# Editing an antibody Fv against a Chitinophaga response regulator

The target is a response regulator from Chitinophaga, possibly a single domain of it.

Target sequence: MVKQIMIIDDDRDELEIFLEALEGVPAPYACTYAQSPEEAMIMLGDLQPDYIFIDFNMPRTNGLECLKAIKKLEQLRDTPLIIYSNSINDATRRDAYSAGAASCIVKPPTIEILTSMLKNILD

Starting Fv, numbered sequentially along each chain: VH: EVQLVESGGGLVRPGRSLRLSCTVSGFDFSNKAMSWVRQAPGKGLEWISFINNKAFGGTKEYAASVKGRFTISRDDSKNIAYLQMNSLKTEDTAVYYCTRTREYYSGYNSNYLLGVWGQGTTVTVSS VL: DIQMTQSPSSLSASVGDRVTITCRTSQDTYSNIAWYQQKPGKAPKLLIFDTRTLKTGVPSRFSGSGSGTVFTLTISSLQPEDFAAYYCQQSYGNPLTFGQGTRLEIK

Predicted complex (target, then binder):
């Protein structure tokens, strides 16, 4: 079965990095990009991803606020939500886990490391 | 590392057949989609065929210019994509490239990108 | 099929110049436009997708812009290795279609 992955990130350069890393993952998947939390929430009315990656630093609605909004959607209660950010301090990490994040990862310096992380997360 | 190598090109007469192969290495071929793109001498690029991976149903698409004459296929156990070209015409003369096709969705819109290319194989159809 | 028309068909420029290539589409593609570079005797190389997103490894002097039916590729300071053919491609419709190409030559 095809695994459904959503990435929520306002930076399209981050999308390219994520897509390139996914090409190294041996499992079949479909990747959907939402450029804002607002777009993501509209799409999640129709989609039920197997994994959602949420960038923390976004205009208007940060990634923690986005995560909290997604956790309110009953149909997604068991969906892993991953905070995926350039930097994560201890307070941000604690808040994300308290809000129901399955994982918090720091964007790694290379595509090869990101591919390895994705292999572990996606199975 | 990642390599796509086309083979099977050559000189053929109109009406004959030729099979192109695209041998793939450096990645998991079985979960990737593939396309064929051709370029006639002095001309631009023309997408001609696509095959998805098995998880997406192995669906095939063809440009109108080749539909009914060309057949795309794949052998995941051998890491090879094929293009069977029947009833060749002089208009089919071109360099043929295989490409690894990336699909993703931006919002609800699907995107198909040709991110990895082979170096091509030349097919010349003439009498 | 979605028609893709590039202008100019050919362009002469000097190292250091800013150049702009335009791609016009016959209908809305929802900004699903990619740009490819092809050097003589070589396979095409993906530069930009989704109108403005640079492929990994592409120098920042390349940029894309546009909306609706008009899109541009810009090279901000032309380098010797940039003399090539350039193609736009829509990735929205079936079949995928390319522009006819723009040949960028050294002046």
């Amino acid at each position: 079965m095809v695994k459904q992955i959503m990435i929520i990130d306002d930076d399209r350069d981050e999308l390219e990095i994520f897509l390139e890393a996914l090409e190294g993952v041996p499992a079949p998947y479909a990747c959907t990009y939402a450029q804002s939390p607002e777009e993501a929430m509209i799409m999640l009315g129709d989609l039920q991803p197997d994994y959602i990656f949420i960038d923390f630093n976004m205009p208007r609605t940060n990634g923690l606020e986005c995560l909290k909004a997604i956790k309110k959607l009953e149909q997604l209660r068991d969906t892993p939500l991953i905070i995926y950010s350039n930097s994560i301090n201890d307070a941000t990490r604690r808040d994300a886990y308290s809000a129901g994040a399955a994982s918090c990862i720091v964007k790694p310096p290379t595509i090869e490391i990101l591919t390895s992380m994705l292999k572990n997360i996606l199975d | 590392e990642v390599q796509l190598v086309e083979s099977g090109g050559g000189l053929v007469r109109p009406g004959r057949s030729l099979r192109l192969s695209c041998t793939v290495s450096g990645f998991d071929f079985s979960n990737k989609a593939m396309s064929w793109v051709r370029q006639a001498p002095g001309k631009g690029l023309e997408w001609i065929s696509f095959i998805n991976n098995k998880a997406f149903g192995g669906t095939k698409e063809y440009a109108a210019s080749v539909k009914g004459r060309f057949t795309i296929s794949r052998d995941d156990s051998k890491n090879i994509a094929y293009l069977q070209m029947n009833s060749l015409k002089t208009e089919d003369t071109a360099v043929y490239y295989c490409t690894r096709t990336r699909e993703y969705y931006s919002g609800y819109n699907s995107n198909y990108l040709l991110g990895v290319w082979g170096q091509g194989t030349t097919v010349t159809v003439s009498s | 099929d979605i028609q893709m028309t590039q202008s100019p068909s050919s362009l002469s420029a000097s190292v250091g110049d800013r150049v702009t290539i335009t791609c016009r589409t016959s209908q809305d593609t929802y900004s699903n436009i990619a740009w490819y570079q092809q050097k003589p005797g070589k396979a095409p190389k993906l530069l930009i997708f989704d109108t403005r997103t640079l492929k990994t490894g592409v120098p920042s002097r390349f940029s894309g812009s546009g909306s609706g039916t008009v899109f541009t590729l810009t090279i901000s300071s032309l380098q010797p290795e940039d003399f090539a053919a350039y193609y736009c491609q829509q990735s929205y419709g079936n079949p995928l279609t390319f522009g006819q190409g723009t040949r960028l030559e050294i002046k």

Every structure here is computed, and each edit's effect is inferred from the modelled interface rather than measured.

## VL T53S

VL T53S is predicted to weaken binding sharply. In the parent, this CDR-L2 threonine packs against target R12, but the mutant cannot be docked with confidence. Serine keeps the hydroxyl and loses only a methyl group, suggesting that nonpolar bulk matters here.

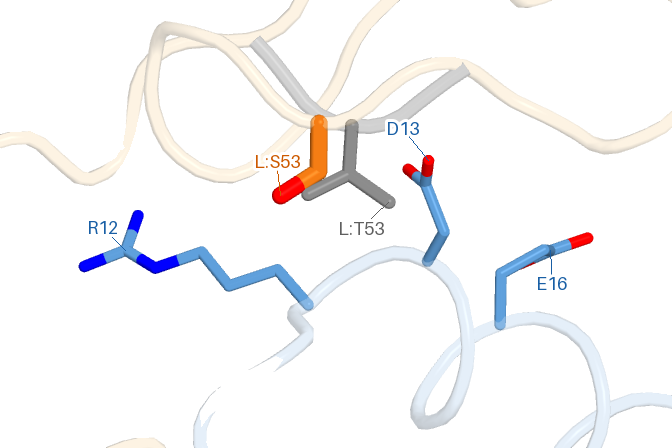
VL T53S beside target R12, D13 and E16, with the old side chain gray, the new one orange and target residues blue. Only one of the repeated predictions is pictured each time, with dashes for its possible hydrogen bonds; the text goes by what most predictions agree on, which may be fewer bonds.

## VH K32Y + VL L54W

The calculation strongly disfavors VH K32Y + VL L54W, and no reliable pose emerges. VH K32, in CDR-H1, lies against target E23 and hydrogen-bonds to its backbone, while VL L54 only grazes target D13 and E16. Losing a positive charge near glutamate could be costly, as could accommodating tryptophan.

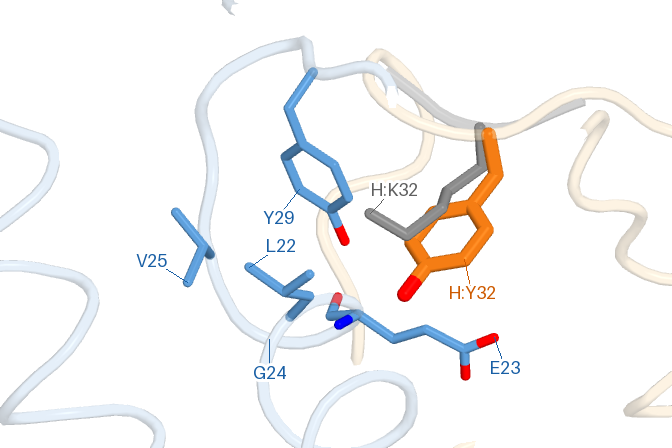
VH K32Y, overlaid on the parent's pose, with target L22, E23, G24, V25 and Y29.

## VH F56I + VL T53Y

With VH F56I + VL T53Y, the modelled interaction gets much weaker and the pose becomes uncertain. The parent's VH F56, in CDR-H2, rests on target V2 and A30, which isoleucine may cover less well. Tyrosine at VL 53 might instead crowd target R12. Neither edit is tested alone.

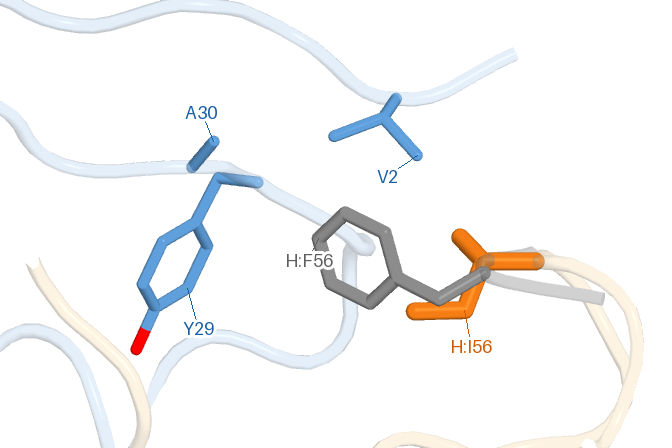
VH F56I, superposed on the parent's pose, near target V2, Y29 and A30.

## VH D28Q + VH R102N

VH D28Q + VH R102N is predicted to diminish binding greatly, leaving no dependable pose. VH D28 packs on target P26. VH R102, in CDR-H3, forms salt bridges with target E16, E20 and E23 and leans on L19. Short, neutral asparagine cannot replace those bridges, making it the likelier, though unproven, culprit.

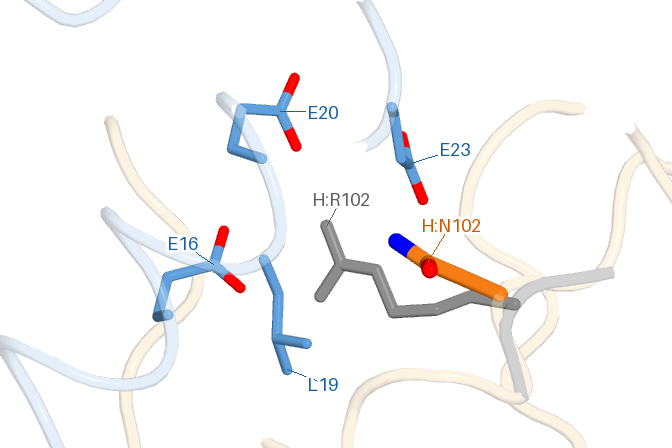
VH R102N, placed on the parent's pose, with target E16, L19, E20 and E23.

## VH N31R + VH S106H

VH N31R + VH S106H is heavily disfavored by the calculation, which finds no convincing placement. VH N31 hydrogen-bonds to the backbone of target V25 and A27 and packs against A27 and P28. VH S106 only brushes target R12 and Y33. Both replacements are larger, and either may fit poorly.

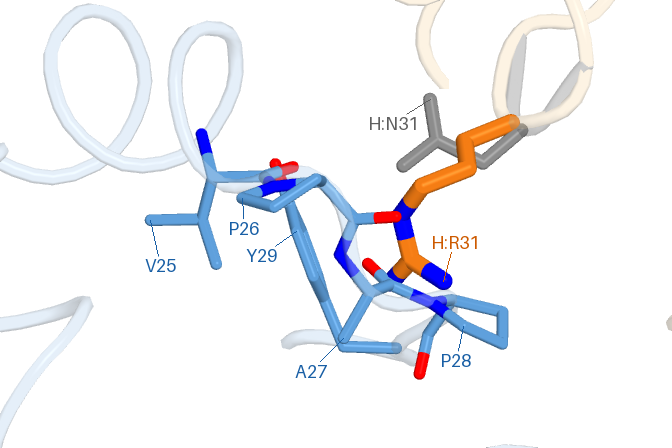
VH N31R, overlaid on the parent's pose, along the target stretch from V25 to Y29.

## VH Y104G + VL T56I

The modelled interaction gets far weaker with VH Y104G + VL T56I, and the complex has no trustworthy pose. In the parent, VH Y104 covers target L15 and L19, while VL T56 contacts target E16 and I111. Glycine removes the ring from the leucines and may loosen CDR-H3.

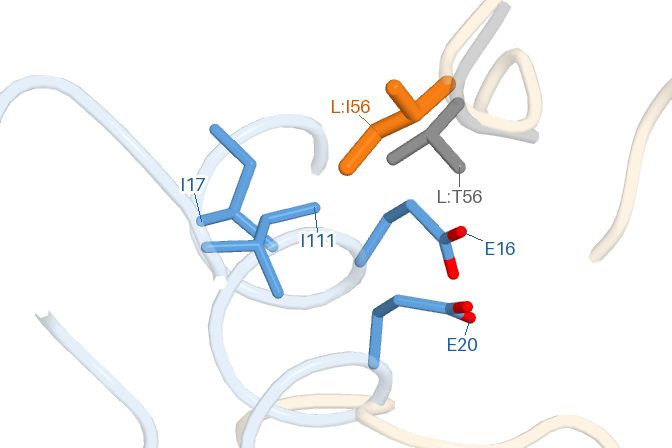
VL T56I, superposed on the parent's pose, among target E16, I17, E20 and I111.

## VH Y104F + VL T56I

VH Y104F + VL T56I is predicted to boost binding, and this mutant becomes the parent. VH F104 stays on target L19, though the L15 contact lapses. VL I56 keeps the backbone hydrogen bond to target E16 and the packing on E16 and I111, adding I17 and E20. Nearby, VL F49 reaches target L19, and VL R52 meets the like-charged target R12.

This mutant differs from the previous one only at VH 104, so phenylalanine is clearly preferred to glycine. Isoleucine's wider packing may explain the gain over the parent, but neither edit can claim it alone.

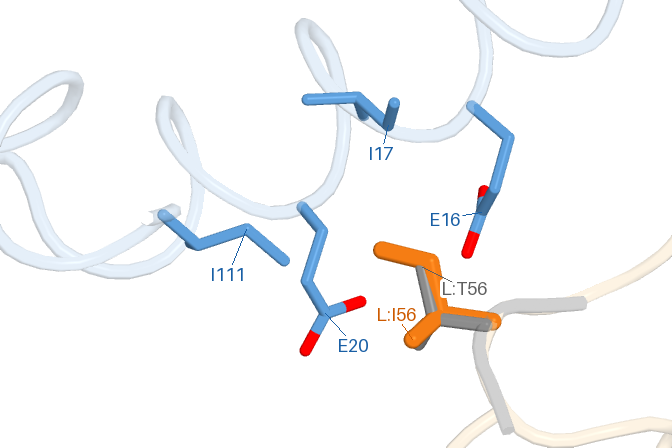
VL T56I with target E16, I17, E20 and I111.

## VH F104Y + VL K55H

VH F104Y + VL K55H is predicted to weaken binding severely, with no confident docking. The first edit restores a tyrosine that the starting design accommodates against target L19. Suspicion therefore falls on the second: VL K55 forms salt bridges with target E16 and E20, and histidine is shorter and mostly neutral.

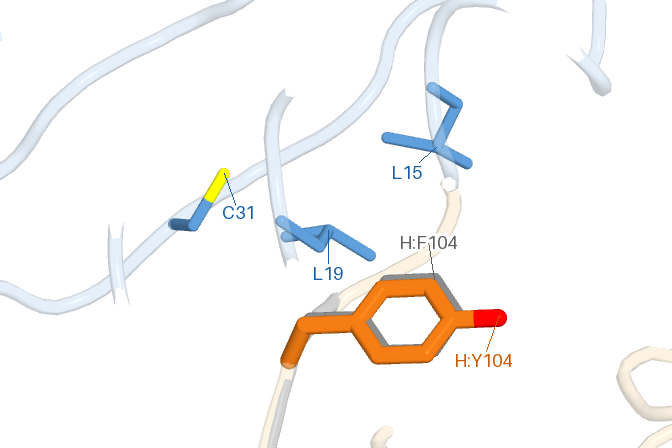
VH F104Y near target L15, L19 and C31.

## VH F104S

The calculation strongly disfavors VH F104S and cannot settle on a pose. Small, polar serine replaces the ring that packs on target L19. Together with the glycine mutant, this single edit suggests that the position needs a large hydrophobic surface.

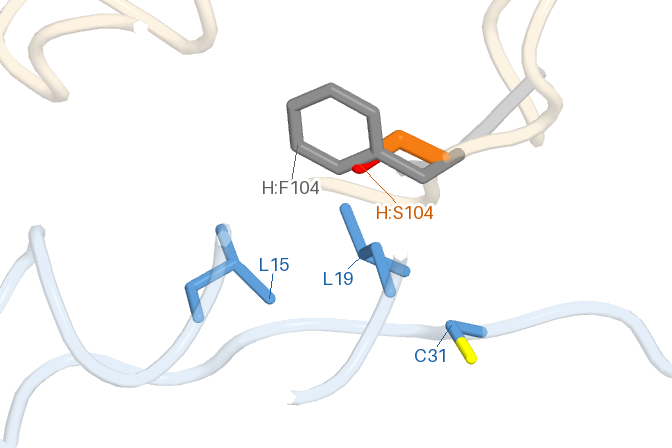
VH F104S beside target L15, L19 and C31.

## VH G107L + VL R52D

The modelled interaction gets stronger with VH G107L + VL R52D, and both edits carry forward. At VH 107, a backbone hydrogen bond with target Y33 gives way to leucine packing on target E39, I42 and M43. At VL 52, a like-charge encounter with target R12 becomes a salt bridge.

CDR-H3 adjusts too. VH F104 gains target L15, VH Y105 leaves target T32, and VH Y108 loses its packing on target M43 and its hydrogen bond to D46. Hydrophobic burial and charge pairing plausibly outweigh these losses, though their shares are unknown.

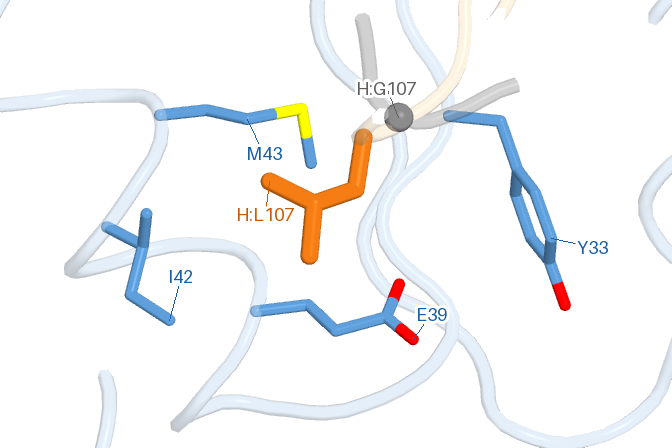
VH G107L with target Y33, E39, I42 and M43.

## VH S106D + VL F49L

VH S106D + VL F49L is predicted to diminish binding substantially. Like serine, VH D106 only skims target Y33 and M43. At framework position VL 49, leucine retains target E16 but loses the ring's contact with L19. That lost packing may be responsible, or the new charge may be poorly accommodated.

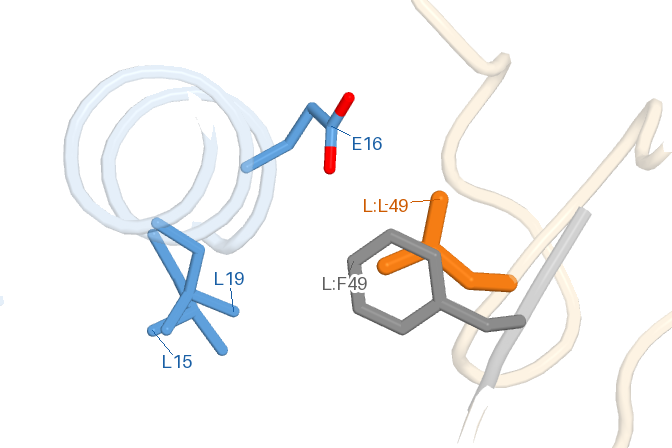
VL F49L near target L15, E16 and L19.

## VH Y112R

VH Y112R is favored by the calculation and joins the parent. Neither residue at this CDR-H3 position touches the target consistently, although VH Y105 regains its packing on target T32. Direct contacts do not explain the gain; loop shape or long-range attraction to the acidic target might contribute.

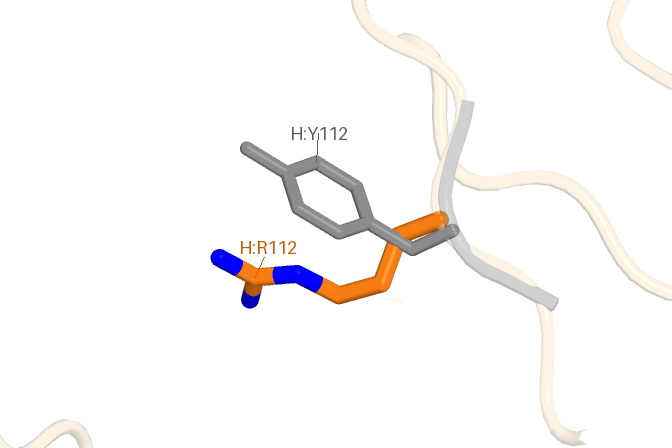
VH Y112R, with no target residue close enough to be drawn.

## VH A55L + VL T53E

With VH A55L + VL T53E, the modelled interaction gets much weaker and no reliable pose remains. VH A55 sits against target P28, where leucine may be too large. Glutamate at VL 53 could in principle pair with target R12, but it also brings negative charge near target D13 and E16.

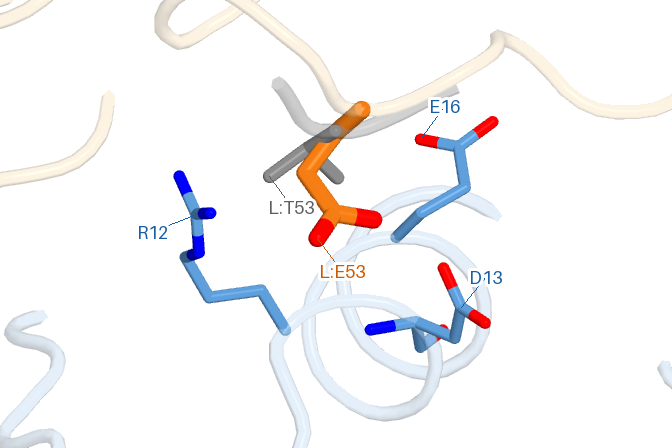
VL T53E beside target R12, D13 and E16.

## VL K55S

VL K55S is predicted to weaken binding markedly. Lysine's salt bridges with target E16 and E20 are replaced by a serine hydrogen bond to E16. VL I56 also loses target I17, while VH N31 gains a hydrogen bond to the backbone of target P26. As the histidine mutant suggested, polarity seems a poor substitute for a long, positive side chain.

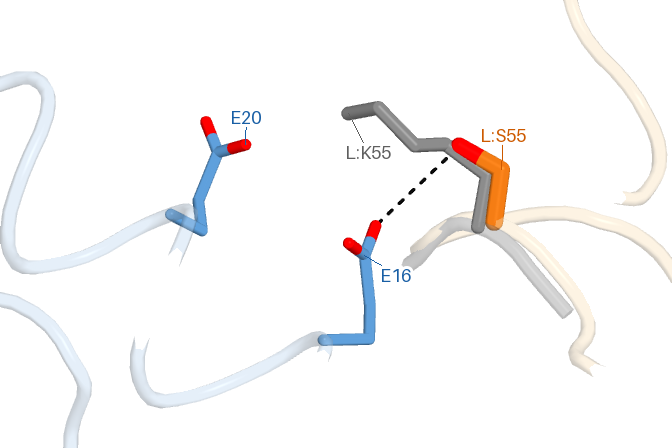
VL K55S with target E16 and E20.

## VL T53L

VL T53L leaves predicted binding about the same, so the parent keeps threonine. Leucine maintains packing on target R12 and adds L15, and VL D50 gains a backbone hydrogen bond to target R12. Extra contacts need not bring a gain. Still, leucine is tolerated where serine is not, consistent with a need for moderate nonpolar bulk.

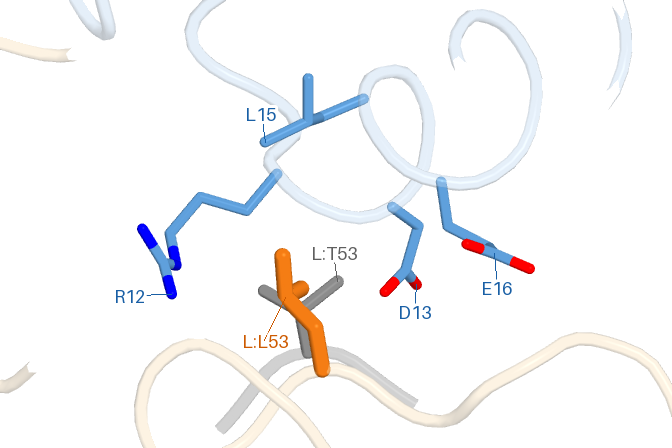
VL T53L among target R12, D13, L15 and E16.

## VH N31Y + VL D52W

The calculation is essentially indifferent to VH N31Y + VL D52W, and neither edit is kept. VH Y31 gives up the hydrogen bonds to the target backbone but packs on target P26, A27 and P28. VL W52 trades the salt bridge with target R12 for packing. Aromatic contact may compensate at both sites, or one edit may offset the other.

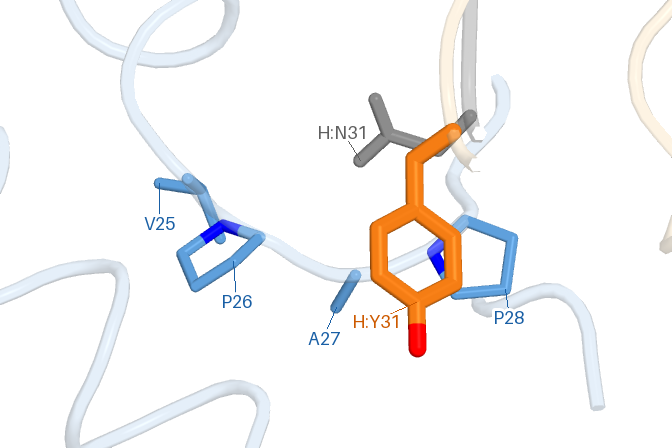
VH N31Y along target V25, P26, A27 and P28.

## What this target wants from a binder

The best design combines VH Y104F + VH G107L + VH Y112R with VL R52D + VL T56I. It docks confidently and is predicted to bind far more strongly than the starting Fv.

Final sequence: VH: EVQLVESGGGLVRPGRSLRLSCTVSGFDFSNKAMSWVRQAPGKGLEWISFINNKAFGGTKEYAASVKGRFTISRDDSKNIAYLQMNSLKTEDTAVYYCTRTREFYSLYNSNRLLGVWGQGTTVTVSS VL: DIQMTQSPSSLSASVGDRVTITCRTSQDTYSNIAWYQQKPGKAPKLLIFDTDTLKIGVPSRFSGSGSGTVFTLTISSLQPEDFAAYYCQQSYGNPLTFGQGTRLEIK

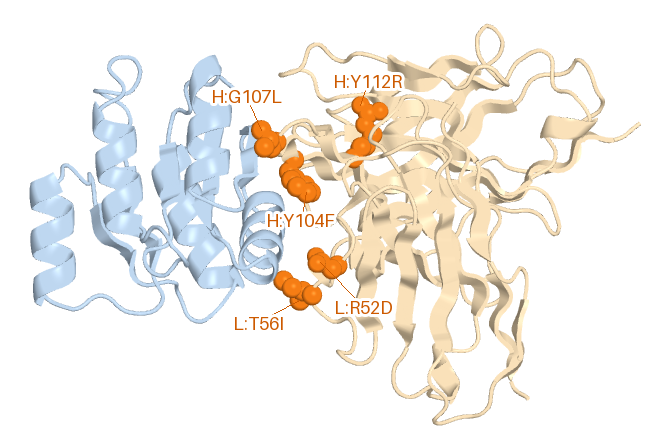
The final complex, with the target pale blue, the binder pale orange and side chains that differ from the start as orange spheres.

The predictions favor positive side chains facing the target's helical E16, E20 and E23. VL K55 has the clearest support, with VH R100, VH R102 and VH K32 also engaging this acidic stripe. Opposite target R12, they favor avoiding like charge at VL 52, where aspartate is retained, and keeping threonine or leucine at VL 53.

They also favor an aromatic ring at VH 104 over target L15 and L19, probably supported by VL F49. Leucine at VH 107 covers target I42 and M43, and isoleucine at VL 56 covers target I17 and I111, although each arrives with a partner edit. VH R112 helps without steady contact.

The rest of the modelled interface includes backbone pairing of VH Y105 with target C31 and Y33, and CDR-H1 and CDR-H2 contacts around the target loop from V25 to P28. The clearest things to avoid are small residues at VH 104, serine at VL 53, and removing positive charge from the residues that meet the acidic helix.